Changing an antibody against a ParB family partition protein

Target, a ParB/RepB/Spo0J family partition protein from Gammaproteobacteria: MSEEEIAAAFFVSVQVVKQRLRLASVSPALLDIYADDGMSLDQLMAFAVNPDHERQQQVWQAVQRSHNKEPYYIRRLLTE

Starting antibody Fv: VH: EVQLVESGGGLVQPGGSLRLSCAASGFTVSKSIMSWVRQAPGKGLEWVATITPNDGNTYYLDSVKGRFTISRDSSKNTLYLQMNSLRAEDTAVYYCAPDPHIPNAYWGQGTLVTVSS VL: DIQMTQSPSSLSASVGDRVTITCKASQNIYISVAWYQQKPGKAPKTLIYLANSLQTGVPSRFSGSGSGTDFTLTISSLQPEDFATYFCLQNLISPATFGQGTKVEIK

Predicted structure:
């Protein structure tokens, strides 16, 4: 089923469908942190660039000790 | 064009205080990771303090913690370093250093702080 | 704290030479390394950030590589204006730490 077909079936935009599908690649532990306001949506979406949940969690722990917590930095740590 | 201009250095006795300023243009200080880095005469570079964008969290070199305070004023687009209880080992040129990720962001030319009796 | 060990401490090279400078981190810092150039009497200038990203306005003869603990700055063809001291910085974990510097002298 294409992204357009899913969007039509659920009466939402293609952009909402794309965002939700990317979030499926994010570790449940990080989704819980986001749900508790522990990070911004832009930070959360940065983790989606690499579906390796162990790597995602390691990078989050490193970023917590870091001066830099920006989405661009998270992406680069995950995609080097 | 990005520019950083430090000021406020000078000669001060041990135990004294100085406030360094770093006036920025070409980017927004409050949206950037900003640091103070110092260099003692003839020595290498030493990180001193950082302030982060948005949340404004601050981080300090252990030897200056409790004596130095990094801050910013968004209305003046200026970074500050308040230095109290100064010691001889604080003698250095102090640079305002932007996050290396910022395009065309050059360090300022520095301001000399000399702590001597 | 993370220690950055730079080598060599100094080197002499001729115009046109390929120059390599290394930094070794005492623990994994991913790609959180920046490289700076400092000419005598001047402020440092950013060359490389995130291990291998060339800063705007920096000549393409400069490049960075490495990840984890071992990092390299390379000057592919040394020019007279490259006489300077070079520093690496780790900026993953507080306190941020510099290498001790590498002085590059033109023969």
């Amino acid at each position: 089923m294409s992204e357009e077909e899913i969007a039509a079936a659920f009466f939402v935009s293609v952009q909402v469908v794309k965002q939700r599908l990317r979030l499926a690649s994010v570790s449940p532990a990080l989704l819980d942190i986001y749900a508790d306001d522990g990070m911004s949506l832009d930070q959360l979406m940065a983790f989606a660039v690499n579906p390796d949940h162990e790597r995602q969690q390691q990078v989050w722990q490193a970023v917590q000790r870091s001066h830099n917590k920006e989405p661009y930095y998270i992406r680069r740590l995950l995609t080097e | 064009e990005v520019q950083l201009v430090e000021s406020g250095g000078g000669l001060v006795q041990p135990g004294g205080s100085l406030r360094l300023s770093c006036a920025a243009s070409g980017f927004t200080v409050s949206k950037s990771i900003m640091s103070w880095v110092r260099q003692a005469p003839g020595k290498g570079l030493e990180w001193v303090a950082t302030i982060t964008p948005n949340d404004g969290n601050t981080y300090y070199l252990d030897s200056v913690k409790g004596r130095f305070t990094i801050s910013r004023d968004s209305s003046k687009n200026t970074l500050y370093l308040q230095m109290n209880s100064l010691r001889a080992e604080d003698t250095a040129v102090y640079y305002c250093a932007p996050d290396p990720h910022i395009p065309n962001a050059y360090w300022g030319q520095g301001t000399l702080v000399t702590v001597s009796s | 704290d993370i220690q950055m060990t730079q080598s060599p401490s100094s080197l002499s090279a001729s115009v046109g030479d390929r120059v390599t400078i290394t930094c070794k981190a005492s623990q994994n810092i991913y790609i959180s390394v920046a490289w700076y150039q400092q000419k005598p009497g001047k402020a440092p200038k950013t060359l490389i950030y995130l291990a291998n990203s060339l800063q705007t306005g920096v000549p393409s003869r400069f490049s960075g590589s490495g990840s984890g603990t071992d990092f390299t700055l390379t000057i592919s063809s040394l020019q007279p204006e490259d006489f300077a001291t070079y520093f690496c910085l780790q900026n993953l974990i507080s306190p941020a730490t510099f290498g001790q510097g590498t002085k590059v002298e033109i023969k």

The site centres on a target loop containing S66, H67 and N68. The helix before it presents V59, A62 and R65, and the helix after it presents Y72, Y73, R76 and L77, with E80 just beyond. Residues are numbered sequentially along each chain, not by an antibody scheme. All structures and effects on binding come from computation rather than experiment. Each variant is built on and compared with the current lead, initially the starting antibody.

1. Q: Assume heavy-chain Y59->V is introduced. Is binding predicted to drop? A: Yes, it is predicted to drop. The CDR-H2 tyrosine rests against target H67, whereas valine only grazes it. The short branched side chain probably cannot replace the ring's reach and flat surface. The lead keeps tyrosine.

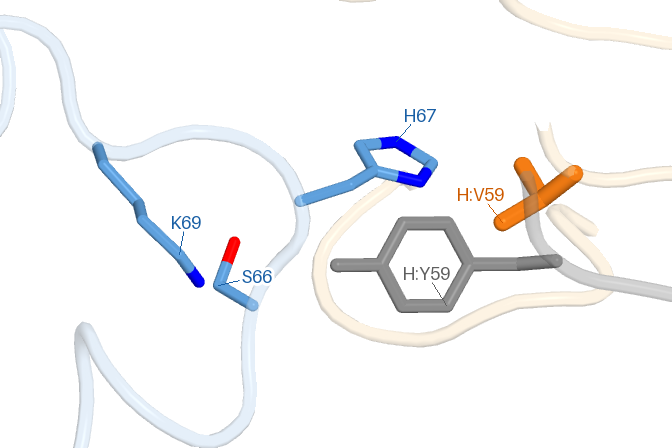
Heavy-chain Y59->V, with the old side chain in gray, the new one in orange and target S66, H67 and K69 in blue. Here and below, any dashes link polar atoms that lie close in one sampled model; some don't hold up in repeat predictions, and the text doesn't count them.

2. Q: Is heavy-chain I33->T likely to harm binding? A: Yes, the predicted harm is large. This CDR-H1 isoleucine packs against target N68, and with threonine the complex cannot be modelled reliably. A smaller, more polar side chain may undermine that packing. Isoleucine stays.

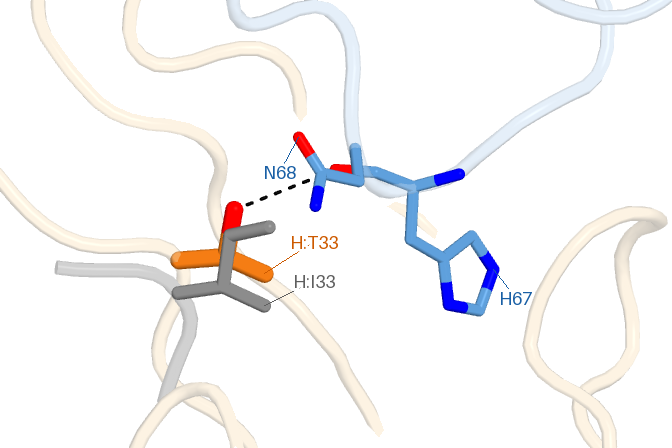
Heavy-chain I33->T beside target H67 and N68.

3. Q: Is binding enhanced by heavy-chain T50->I? A: No, predicted binding is essentially unaltered. Either side chain at this CDR-H2 position lies against target H67, so the hydroxyl seems dispensable here. Heavy-chain T52 loses contact with that histidine, while light-chain I31 gains contact with target L77. The change is not kept.

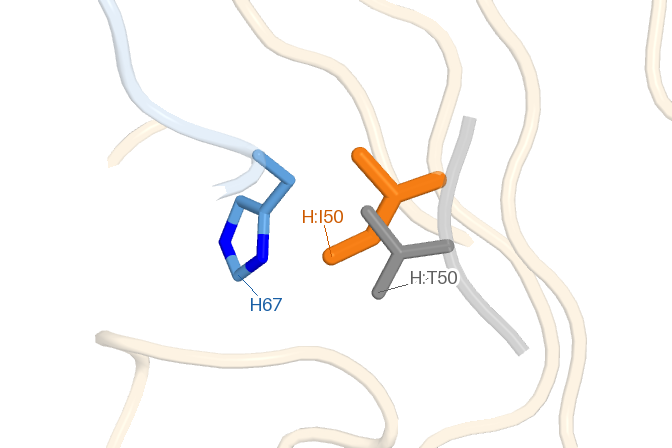
Heavy-chain T50->I beside target H67.

4. Q: Is it true that light-chain L92->V would leave binding unaffected? A: Yes, it is predicted to be essentially unaffected. This CDR-L3 position retains its packing against target Y73 and its backbone hydrogen bond to target S66, a bond that needs no particular side chain. New hydrogen bonds reach target R65 and H67, but some packing against both is lost, perhaps cancelling the gain. Leucine stays.

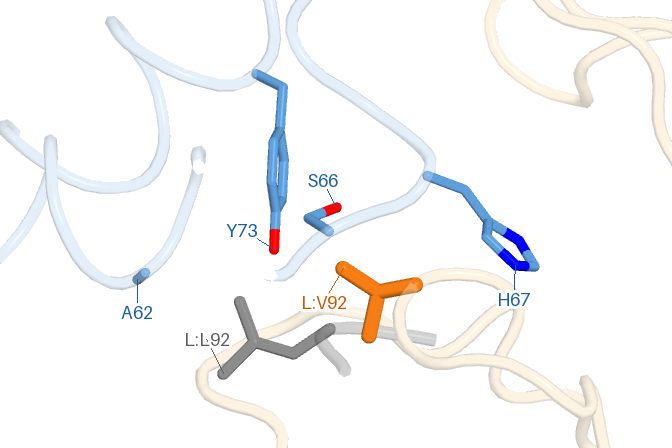
Light-chain L92->V among target A62, S66, H67 and Y73.

5. Q: Do heavy-chain Y59->F and light-chain S53->F together disrupt association with the target? A: Yes, predicted association is severely disrupted. No trustworthy bound structure emerges. The first change removes a hydroxyl from the ring against target H67, and the second replaces a CDR-L2 serine, hydrogen-bonded to target R76, with a bulky nonpolar ring. Either could be responsible, and neither is kept.

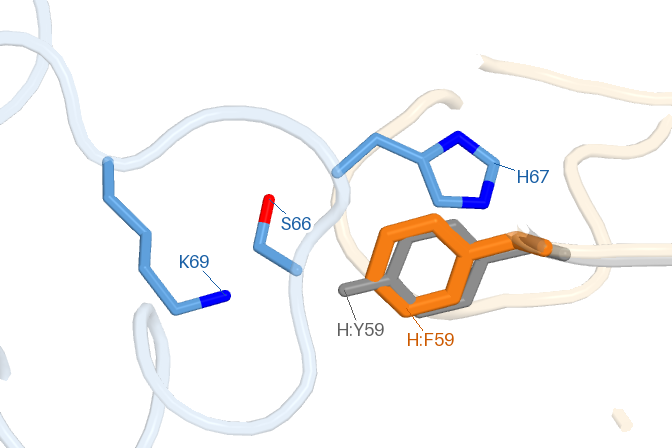
Heavy-chain Y59->F near target S66, H67 and K69.

6. Q: Should I worry that light-chain Y30->D might wreck binding? A: No, predicted binding stays about level. The CDR-L1 tyrosine leans on target L77, while aspartate finds no lasting partner. Among other shifts, light-chain I31 picks up contact with that leucine, which may compensate. The lead keeps tyrosine.

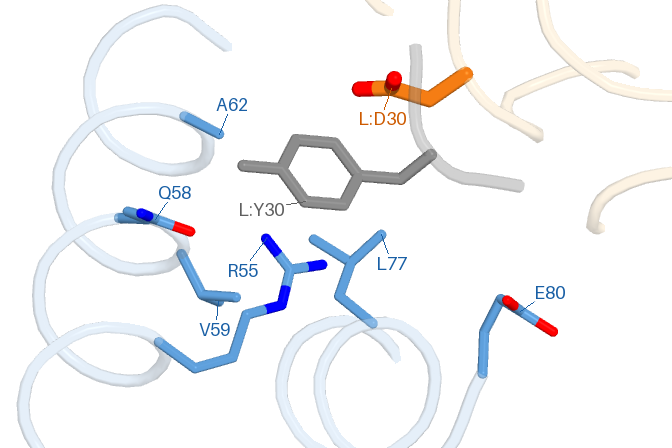
Light-chain Y30->D with target R55, V59, L77 and nearby residues.

7. Q: Assume heavy-chain D99->L is introduced. Is binding predicted to drop? A: No, it is predicted to rise. The CDR-H3 aspartate hydrogen-bonds to target Y72, whereas leucine makes no persistent target contact. The gains appear elsewhere: heavy-chain I33 meets target H67, light-chain S67 hydrogen-bonds to target E80, and the backbones of light-chain S94 and target R65 form a hydrogen bond. Removing a charge that is costly to shield from water may help the interface settle. This variant becomes the current lead.

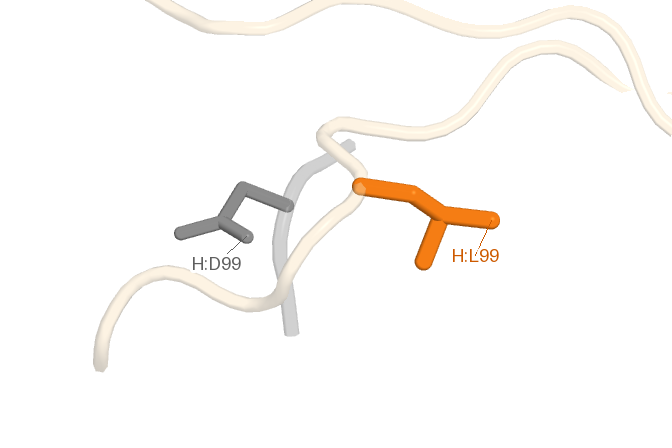
Heavy-chain D99->L, with the old binder laid onto the new pose and no target residue close enough to draw.

8. Q: Is light-chain S94->R likely to harm binding? A: Yes, a large loss is predicted. The CDR-L3 serine nestles against target H67 and hydrogen-bonds to it, besides its backbone bond to target R65. Arginine is probably too long for this spot and could repel the target's R65 or K69, though the variant's structure is too uncertain to tell. Serine stays.

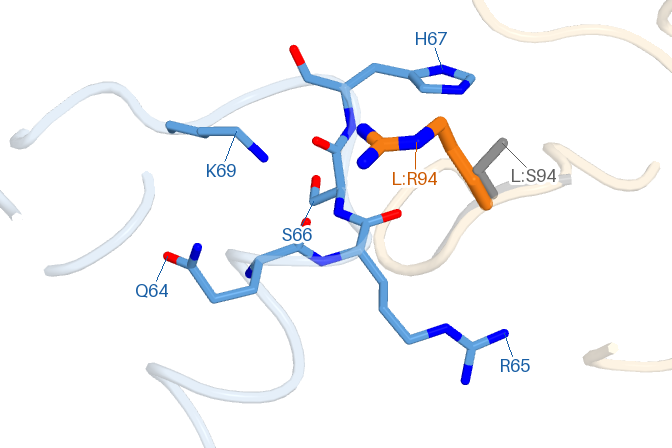
Light-chain S94->R laid onto the earlier design's pose, near target R65, S66, H67 and K69.

9. Q: Is binding enhanced by light-chain A96->P? A: Yes, predicted binding is enhanced. Alanine only brushes target H67, while proline packs against it. The ring probably fills space beside the histidine and may also stiffen CDR-L3. The gain comes even though heavy-chain T52 leaves target H67 and light-chain S67 loses its bond to target E80. Proline joins heavy-chain L99 in the current lead.

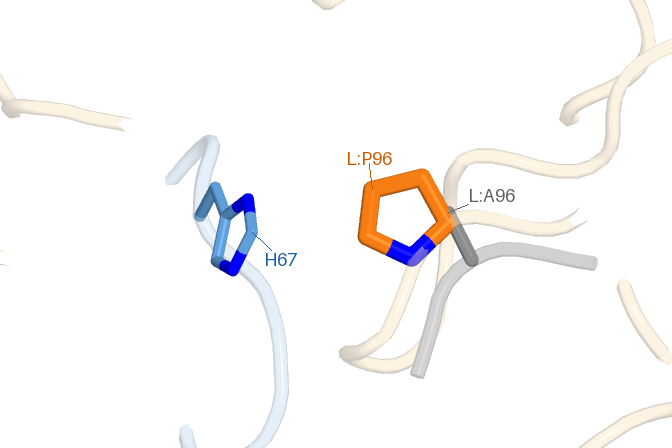
Light-chain A96->P beside target H67.

10. Q: Is it true that light-chain Y30->Q would leave binding unaffected? A: No, binding is predicted to drop sharply. In the current lead, tyrosine bridges the hydrophobic target residues V59 and L77, and with glutamine no dependable pose is found. Lost packing is an incomplete explanation, because aspartate is tolerated here in the starting antibody. The ring may matter more in this lead, but the contacts do not settle it. Tyrosine stays.

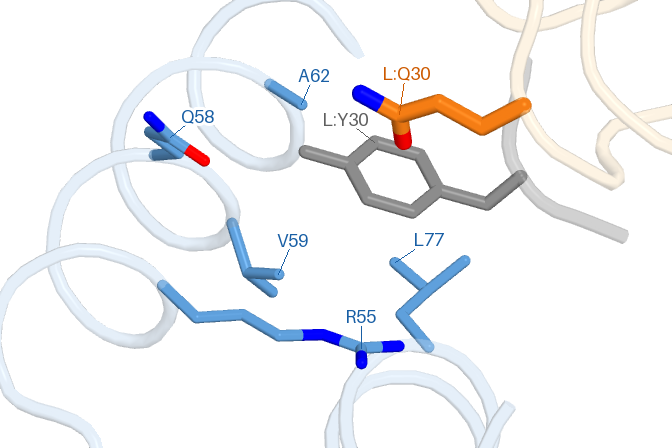
Light-chain Y30->Q laid onto the earlier design's pose, near target R55, V59 and L77.

11. Q: Does light-chain N91->D disrupt association with the target? A: No, modelled association is about the same. At this CDR-L3 position, both similarly sized residues only skim target S66 and Y73, which may be why the added charge matters little. The lead is unchanged.

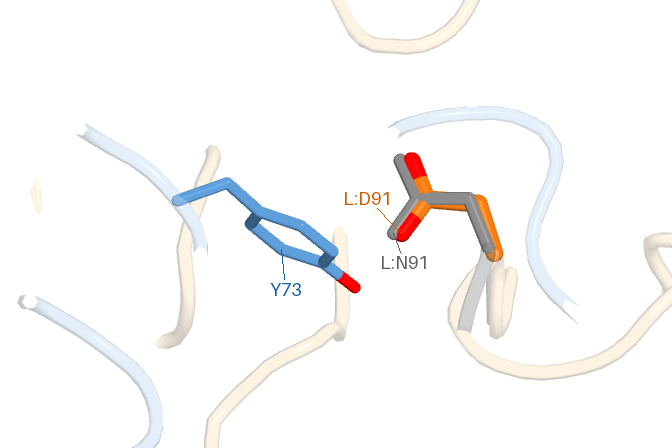
Light-chain N91->D near target Y73.

12. Q: Should I worry that light-chain L92->F might spoil binding? A: Yes, binding is predicted to worsen. Leucine now fits among target A62, Y73 and L77. Phenylalanine keeps the backbone bond to target S66 but loses target Y73, and neighbouring light-chain I93 comes away from target A62. Since the smaller valine is tolerated in variant 4, the ring is probably too bulky. Leucine stays.

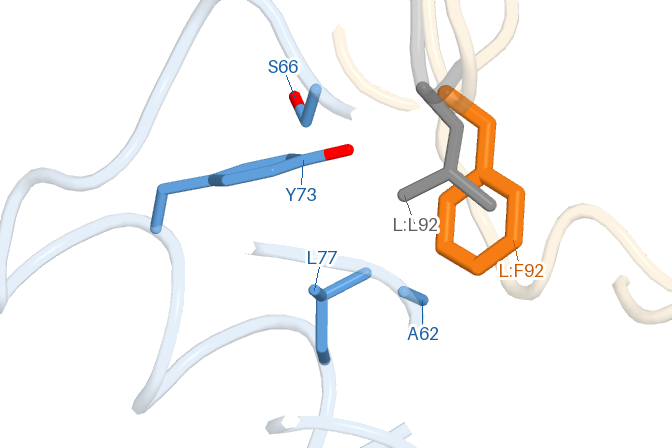
Light-chain L92->F among target A62, S66, Y73 and L77.

13. Q: Assume heavy-chain I33->V is introduced. Is binding predicted to drop? A: Yes, a drop is predicted. Isoleucine lies against target H67 and N68, while valine retains only a glancing contact with the histidine. Both side chains are branched and nonpolar, so the missing carbon's reach appears to matter. The change is discarded.

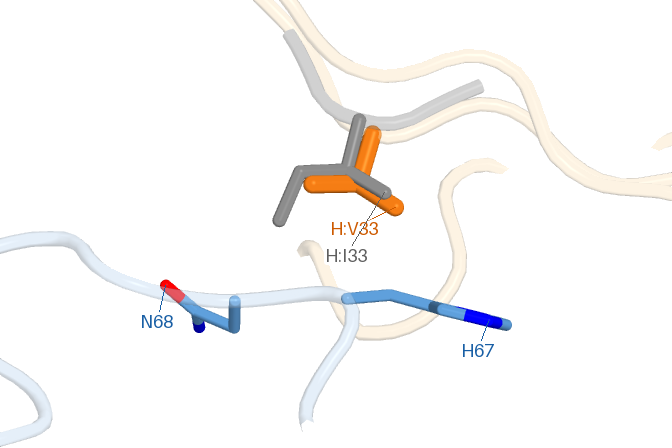
Heavy-chain I33->V beside target H67 and N68.

14. Q: Are light-chain S32->Q and P96->N together likely to harm binding? A: Yes, the expected harm is severe. The CDR-L1 serine hydrogen-bonds to target Y73, and the proline sits against target H67. Glutamine may crowd the first site, and asparagine may forfeit packing and rigidity at the second. The variant has no reliable structure, and the two effects cannot be separated. Neither change is kept.

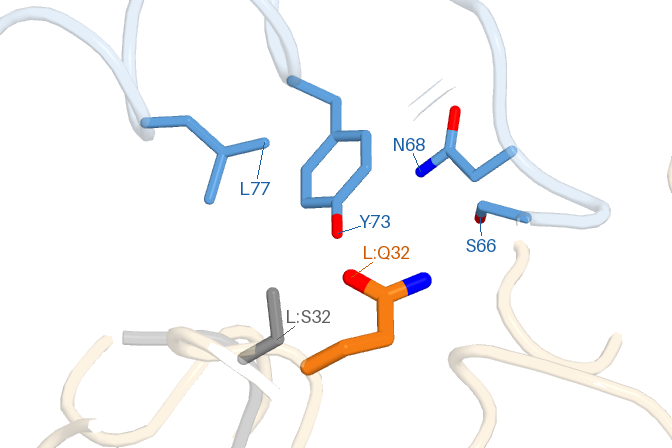
Light-chain S32->Q near target S66, N68, Y73 and L77.

15. Q: Is binding enhanced by combining heavy-chain L99->Y and light-chain I93->Y? A: Yes, predicted binding is enhanced. Where leucine has no stable partner, the heavy-chain tyrosine reaches target N68, packing against it and forming a hydrogen bond. A long, uncharged side chain with a polar tip suits an asparagine neighbour. The CDR-L3 tyrosine covers target A62 and R65, as isoleucine does. This variant alone cannot apportion the credit, and both changes enter the current lead.

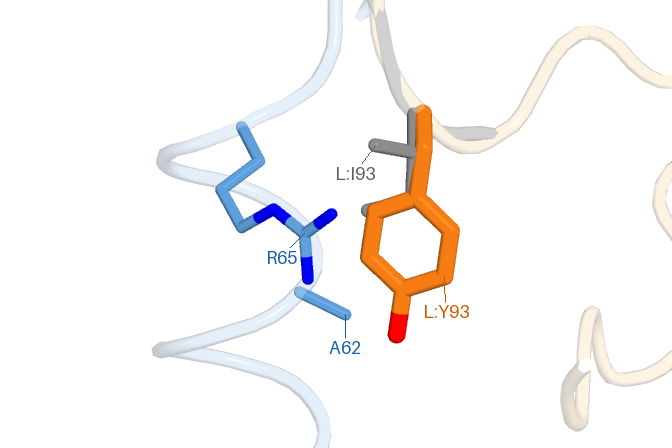
Light-chain I93->Y beside target A62 and R65.

16. Q: Is it true that light-chain Y93->N would leave binding unaffected? A: Yes, computed binding is essentially unaffected. Asparagine hardly reaches target A62 and R65, which tyrosine covers, and light-chain L92 loses contact with target Y73. This ring therefore seems dispensable, suggesting without proving that heavy-chain Y99 supplies the preceding gain. The lead is unchanged.

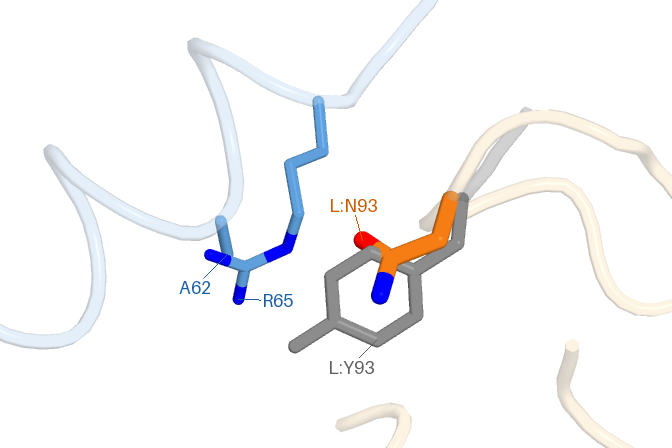
Light-chain Y93->N beside target A62 and R65.

17. Q: Does heavy-chain I33->A disrupt association with the target? A: Yes, predicted association weakens. Alanine gives up the packing against target N68, and CDR-H3 changes partners. Heavy-chain Y99 shifts from target N68 to H67, while heavy-chain H101 moves its hydrogen bond from target Y72 to N68. Isoleucine may thus both touch the target and position its own neighbours. It stays in the lead.

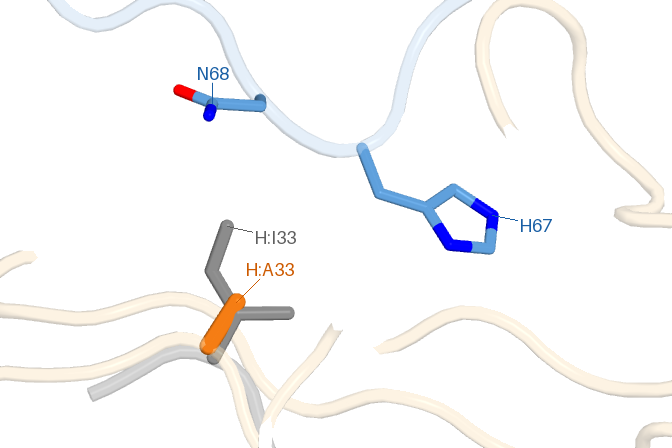
Heavy-chain I33->A beside target H67 and N68.

18. Q: Should I worry that heavy-chain N104->G might wreck binding? A: No, it is predicted to leave binding much as it is. Neither residue at this CDR-H3 position holds a contact with the target, and any flexibility that glycine adds has no evident effect. The change is not kept.

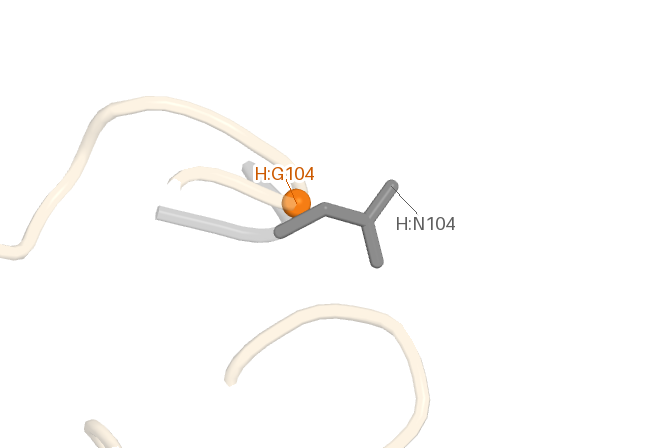
Heavy-chain N104->G, with no target residue close enough to draw.

The best design is variant 15, which is predicted to bind far better than the starting antibody. It differs from the start by heavy-chain D99->Y and light-chain I93->Y and A96->P.

Final antibody Fv: VH: EVQLVESGGGLVQPGGSLRLSCAASGFTVSKSIMSWVRQAPGKGLEWVATITPNDGNTYYLDSVKGRFTISRDSSKNTLYLQMNSLRAEDTAVYYCAPYPHIPNAYWGQGTLVTVSS VL: DIQMTQSPSSLSASVGDRVTITCKASQNIYISVAWYQQKPGKAPKTLIYLANSLQTGVPSRFSGSGSGTDFTLTISSLQPEDFATYFCLQNLYSPPTFGQGTKVEIK

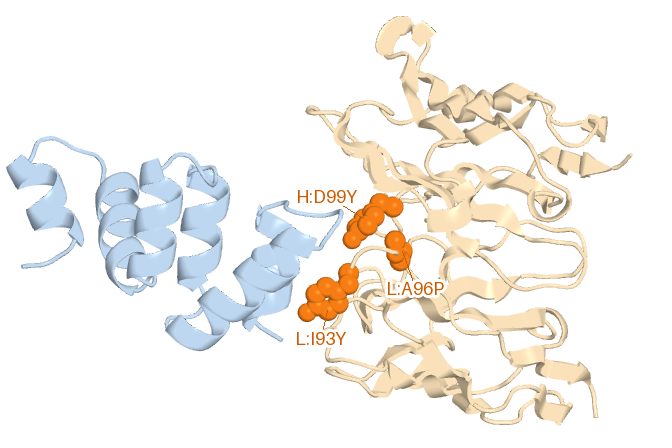
The whole final complex, with the target in pale blue, the binder in pale orange and side chains that differ from the start as orange spheres.

The predictions favor a close fit around the target loop. Target H67 is enclosed by heavy-chain W47, T50 and Y59 and light-chain S94 and P96. The preferred side chains there are tyrosine at heavy-chain 59, a small hydrogen-bonding serine at light-chain 94 and proline at light-chain 96. Target N68 is best served by isoleucine's full reach at heavy-chain 33 and an uncharged residue, apparently tyrosine, at heavy-chain 99.

Against the helices, the predictions favor an aliphatic residue at light-chain 92, with light-chain Y30 kept over target V59 and L77. The best model also retains the hydrogen bond from light-chain S32 to target Y73, though that serine is never changed alone. Heavy-chain 50 and 104 and light-chain 91 and 93 tolerate the replacements tried. The changes to avoid are shortening heavy-chain I33 or Y59, adding bulk at light-chain 92 or 94, and placing glutamine at light-chain 30.